Engineer: The site on this target, a DUF4440 domain-containing protein from Enterobacterales, mixes phenylalanines with glutamines, arginines and an aspartate. How does a binder cover the greasy rings while satisfying their polar neighbours? The starting design is a 67-residue minibinder.

Target: MNRYFQEVIDAHHLISDVLGKQDASGDKRSQLLSRFDHGFIMIAPTGAIFDHQQLVDFFEQQQGSRPGLKITLFDFILIAEDEKNAIIAYKERQDFPDKPSTLRYSTLVFSHEQGRLQWRHLHETFLPL

Starting binder: QRFKSREDFERRFARFAERLRAQYQELARRTGMSPEEAERKFRRALAIQKIVRQEPFAEQQLLLARR

This is the structural model for those sequences.
């Protein structure tokens, strides 16, 4: 498994746990947030922009807010890579027990920090299913 | 389905925002939190709620665009 793709998978396992109320402790939230560079920016499918602090606030406020959420990741692409950065794309389907599924196409920029991947920038759009 | 327009969404969100503010003011009265701290907490919470509540509206527009 490509290490960038595995990182996205691992992070989304944590996201699924935090939003779905499967993590009874703050440890998973801390593990998740440690993966994001403090200069991280996300552009959500709505066009909303999250900075790092707003990402922290989001996971704190929204813990357990999406019970039964299932996340499926697929169609990973390595767009570009050098010694300091990597850019990937992938698709994300979110399934819910009581509302329609959604599909997103994401472009994600990593930076390398002392052998660790740090999420630097994420841009998502909604796709039709 | 839930929203007739952008204006409808914004009107409903404004009503929610007033209810949320009242909740933070009540929390401040019960706990002794300063009014300034309550306003800061309210503003941070409201910013996230605005983002979260816009997602269903965007999903609705995407589904309608497919038709």
């Amino acid at each position: 498994m490509n290490r960038y793709f595995q990182e996205v998978i691992d992070a989304h396992h944590l996201i699924s746990d935090v939003l779905g109320k499967q993590d009874a402790s703050g440890d998973k939230r801390s593990q998740l947030l440690s993966r994001f560079d403090h200069g991280f920016i996300m552009i959500a499918p709505t066009g909303a922009i999250f900075d790092h602090q707003q990402l922290v606030d989001f996971f704190e406020q929204q813990q357990g807010s999406r019970p039964g959420l299932k996340i499926t990741l697929f169609d990973f692409i390595l767009i570009a890579e050098d010694e300091k950065n990597a850019i990937i794309a992938y698709k994300e389907r979110q399934d819910f027990p009581d509302k329609p599924s959604t599909l997103r196409y994401s472009t994600l920029v990593f930076s390398h920090e002392q052998g660790r991947l740090q999420w630097r920038h994420l841009h998502e759009t909604f796709l039709p299913l | 389905q839930r929203f007739k327009s952008r204006e409808d969404f914004e009107r409903r969100f404004a009503r929610f925002a007033e209810r949320l503010r009242a909740q933070y003011q009540e929390l401040a009265r019960r706990t002794g939190m300063s009014p300034e701290e309550a306003e800061r907490k309210f503003r941070r919470a409201l910013a996230i709620q605005k983002i979260v509540r816009q997602e269903p509206f965007a999903e609705q527009q995407l589904l309608l665009a497919r038709r």

Analyst: It lays its second helix across the site. All structures and binding effects here are computed predictions, not experimental observations. Each mutant is compared with the template, meaning the best design so far.

Engineer: What does L27E do? This leucine in the binder's first helix has no lasting contact with the target.

Analyst: The predicted effect is neutral, and the template stays. The mutant has no reliable modelled placement, so contacts cannot explain why it fares about the same.

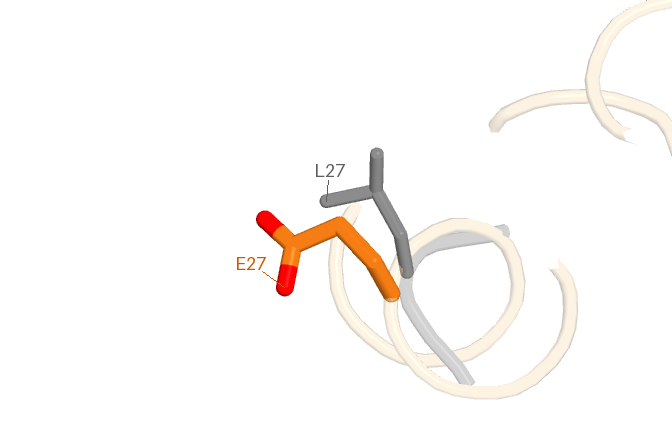
L27E, with the old side chain gray and the new one orange; target residues, blue in the close-ups, are too distant to appear here. These views use one predicted model apiece and draw its polar contacts as dashes; the description keeps to bonds found in a majority of the models.

Engineer: On the second helix, binder R44 forms a salt bridge with target D57. What about R44W?

Analyst: The predicted effect is negative, and the binder's position becomes uncertain. Tryptophan cannot replace arginine's charge opposite the aspartate, which is a likely cause, though its bulk may also matter.

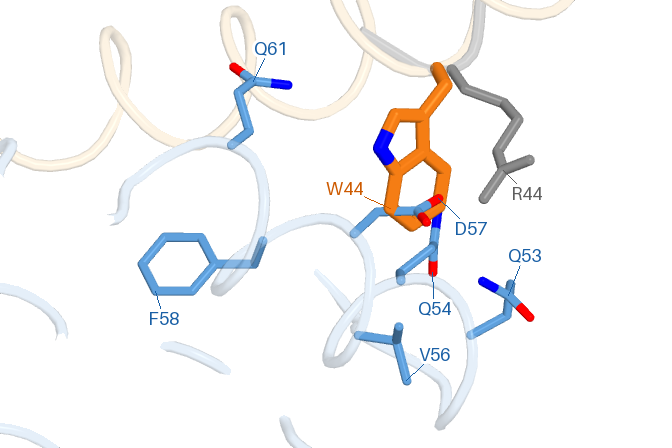
R44W overlaid on the template's pose, near target Q54, D57, F58 and Q61.

Engineer: The binder's Q54 just grazes target T46. How does Q54E fare?

Analyst: This change has a positive predicted effect and enters the template. E54 still only brushes T46, while binder E55 loses its salt bridge to target R66. Those contacts do not explain the gain. Extra negative charge might suit a site containing arginines, but that is conjecture.

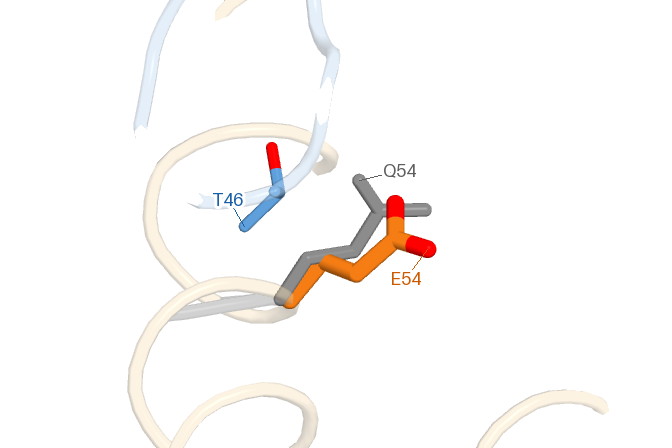
Q54E beside target T46.

Engineer: Binder E59 rests against target F126. What if E59R reverses its charge?

Analyst: The prediction is essentially unchanged, so glutamate stays. R59 touches target T102 as well as F126. Since either charge is tolerated, the contact probably relies on the hydrocarbon part of the side chain.

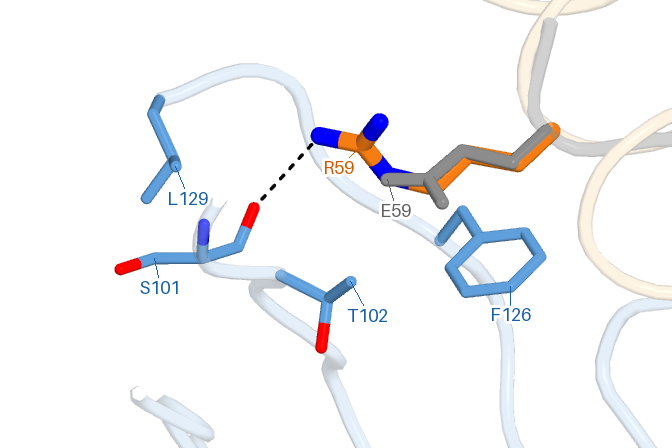
E59R with target S101, T102, F126 and L129.

Engineer: Binder E55 lies against target T46 and makes a salt bridge with target R104. What happens with E55P?

Analyst: Here the predicted effect is negative, with no dependable arrangement of the complex. Proline removes the charge that pairs with R104 and also restricts the backbone, so either could be responsible.

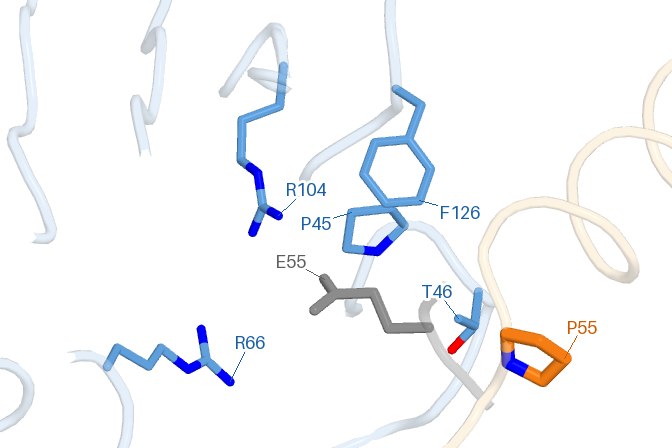
E55P overlaid on the template's pose, among target P45, T46, R66, R104 and F126.

Engineer: And L62Y, where the binder's leucine leans on target F126?

Analyst: It comes out neutral in the prediction and is not kept. Tyrosine reaches target L127 and P128 while still meeting F126. Leucine apparently supplies the useful contact already, and touching more residues need not improve a design.

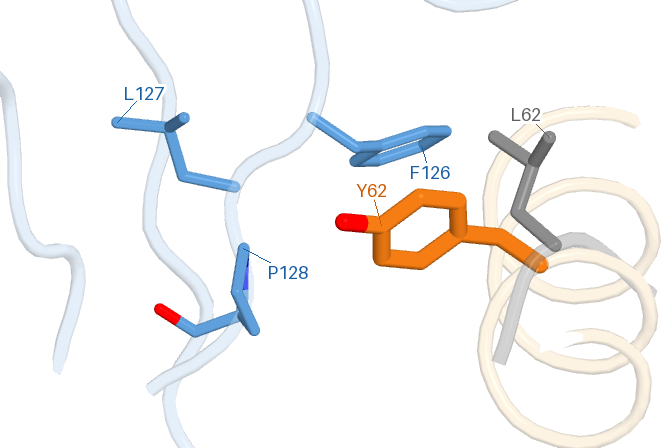
L62Y with target F126, L127 and P128.

Engineer: F42Y adds a hydroxyl to a ring on the binder's second helix that makes no consistent target contact. What follows?

Analyst: There is no appreciable predicted effect, and phenylalanine remains. Y42 does not engage the target either, so the hydroxyl presumably has nothing to add at the interface.

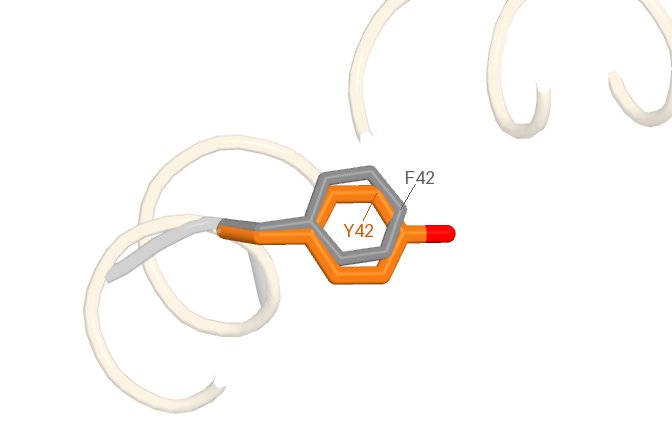
F42Y, with no target residue near enough to draw.

Engineer: Binder A45 has a backbone hydrogen bond with target Q61. What does A45Q do?

Analyst: The predicted effect is strongly negative, and the mutant cannot be placed with confidence. Glutamine has the same backbone groups, so the likely trouble is room. A small side chain may be what lets the helix approach Q61 closely enough for that bond.

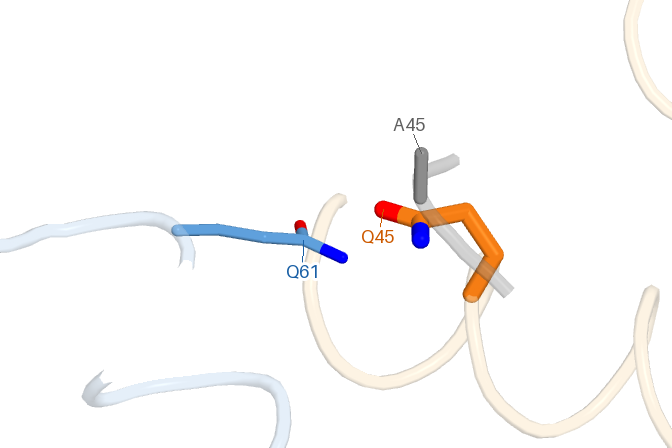
A45Q beside target Q61.

Engineer: Binder Q49 also hydrogen-bonds to target Q61 and sits against it. How about Q49E?

Analyst: That gives a negative predicted effect and leaves the docking unresolved. Glutamate has nearly the same shape as glutamine, but it is charged and its side chain cannot donate a hydrogen bond. The contact with Q61 may need the neutral amide.

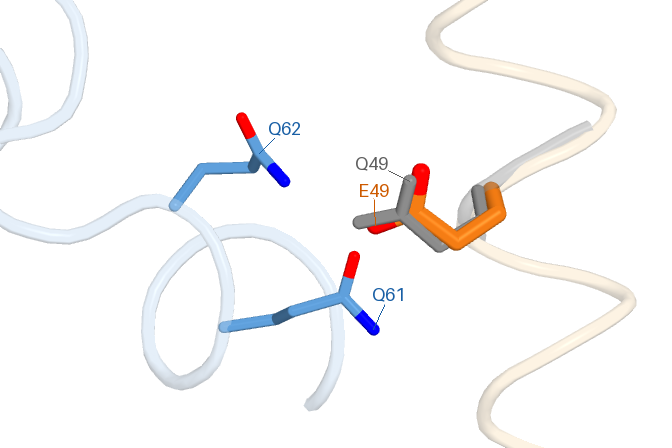
Q49E overlaid on the template's pose, near target Q61 and Q62.

Engineer: Binder I51 nestles against target A48 and F50. What is the result of I51R?

Analyst: A large negative effect is predicted, and no trustworthy pose emerges. These strand residues offer a nonpolar surface that suits isoleucine. Arginine would probably bring a long, charged group into a place where it sheds water without finding a partner.

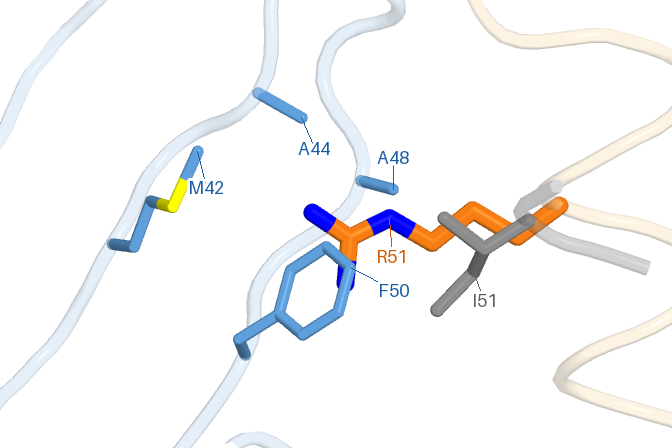
I51R overlaid on the template's pose, with target M42, A44, A48 and F50.

Engineer: Back at binder Q49, with its hydrogen bond to target Q61, what about Q49L?

Analyst: For this mutant the predicted effect is strongly negative, again without a clear placement. Leucine offers packing but no side-chain hydrogen bonding. Together with Q49E, this suggests that the amide itself matters, since neither an acid nor a hydrocarbon of similar size replaces it.

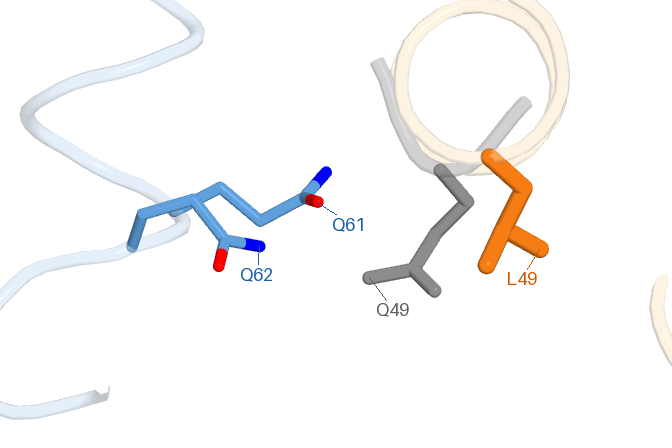
Q49L overlaid on the template's pose, near target Q61 and Q62.

Engineer: Binder E59 still lies on target F126. How does E59V compare?

Analyst: Its predicted effect is positive, so V59 joins E54 in the template. Valine contacts target T102 and F126. Elsewhere, binder L63 gains contact with target P100, and binder R66 loses contact with target P128. Arginine at 59 also reaches T102 without benefit, so the gain more plausibly comes from a compact nonpolar side chain, or from the way the helix end settles around it.

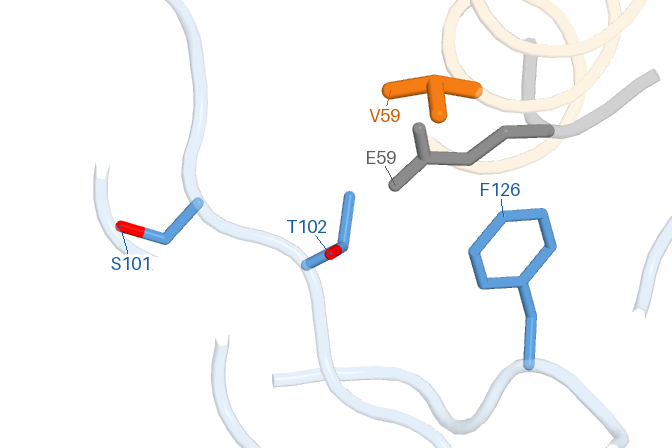
E59V with target S101, T102 and F126.

Engineer: Binder I48 fits against Q54, D57, F58 and Q61 on a target helix. What does I48W do?

Analyst: The predicted effect is sharply negative, and the complex has no well-defined geometry. Isoleucine is already closely surrounded, so the much larger indole probably holds the helices apart.

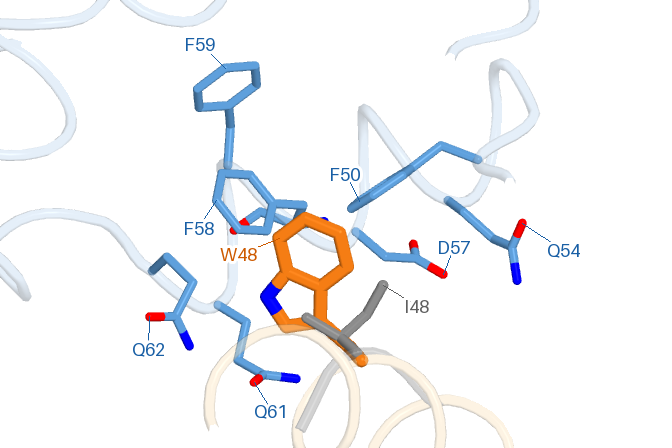
I48W overlaid on the template's pose, among target F50, Q54, D57, F58 and Q61.

Engineer: And I48V, starting from those same isoleucine contacts?

Analyst: That is predicted to be neutral, and isoleucine stays. Valine keeps target D57, F58 and Q61 but no longer reaches target Q54. The position seems to tolerate a little less volume far better than a lot more.

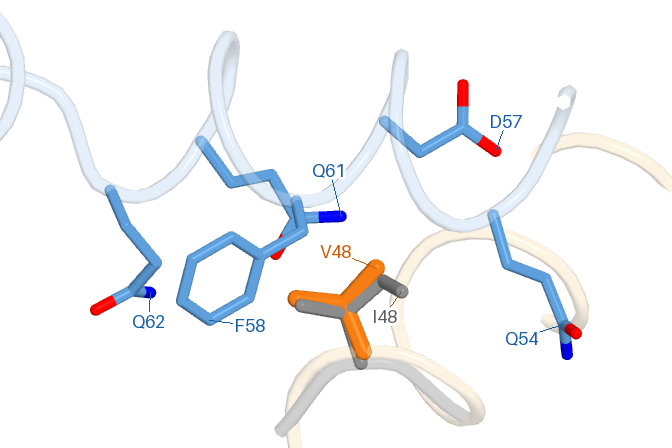
I48V with target Q54, D57, F58, Q61 and Q62.

Engineer: P56, in the binder's second helix, has no persistent contact with the target. What happens with P56D?

Analyst: The predicted effect is strongly positive, and D56 goes into the template. Aspartate makes no persistent contact either, so the contacts leave this unexplained. Proline lacks the backbone NH used in helical hydrogen bonds, and replacing it may steady the stretch carrying binder E55 and V59. The added negative charge could also help, and this mutant cannot separate those ideas.

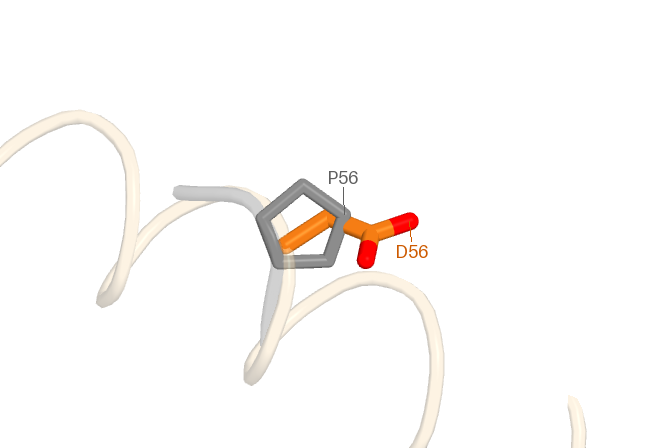
P56D, with no target residue near enough to draw.

Engineer: Binder V52 presses against target F58 and Q62. What about V52L?

Analyst: The predicted effect is negative, so valine is retained. Leucine meets the same target residues, so no lost partner accounts for the decline. Its longer, differently branched side chain may fit the space less well.

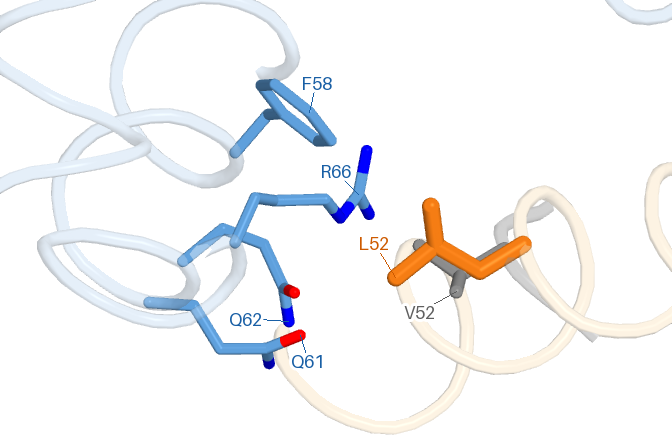
V52L with target F58, Q61, Q62 and R66.

Engineer: Which design comes out best overall?

Analyst: The one carrying Q54E, P56D and E59V. It is predicted to be far better than the start, and its interface is modelled with confidence.

Final binder: QRFKSREDFERRFARFAERLRAQYQELARRTGMSPEEAERKFRRALAIQKIVREEDFAVQQLLLARR

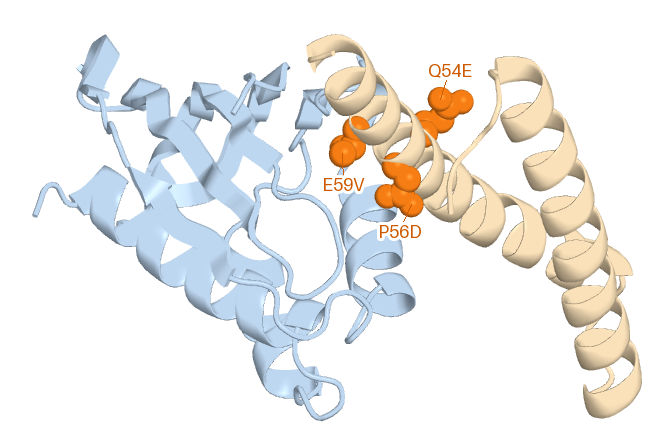
The whole final complex, with the target pale blue, the binder pale orange and the side chains changed by Q54E, P56D and E59V as orange spheres.

Engineer: So what does this target want from a binder?

Analyst: The predictions favor a helix that covers the target's phenylalanines with modestly sized nonpolar side chains. Binder I48 and V52 lie on target F58, and binder I51 on target A48 and F50. Farther along, binder V59 and L62 meet target F126, and binder L63 meets target P100. Valine is tolerated at 48 and tyrosine at 62, without gain.

Around that core, they favor matched polar partners: binder R44 for target D57, binder E55 for target R104, and a small residue at 45 with a glutamine at 49 for target Q61. They also prefer glutamate to glutamine at binder position 54, and aspartate to proline at 56, although those positions make little or no contact.

The predictions argue against extra bulk at binder positions 45, 48 and 52, a long charged side chain at 51, loss of the arginine at 44 or the amide at 49, and proline at 55 or 56.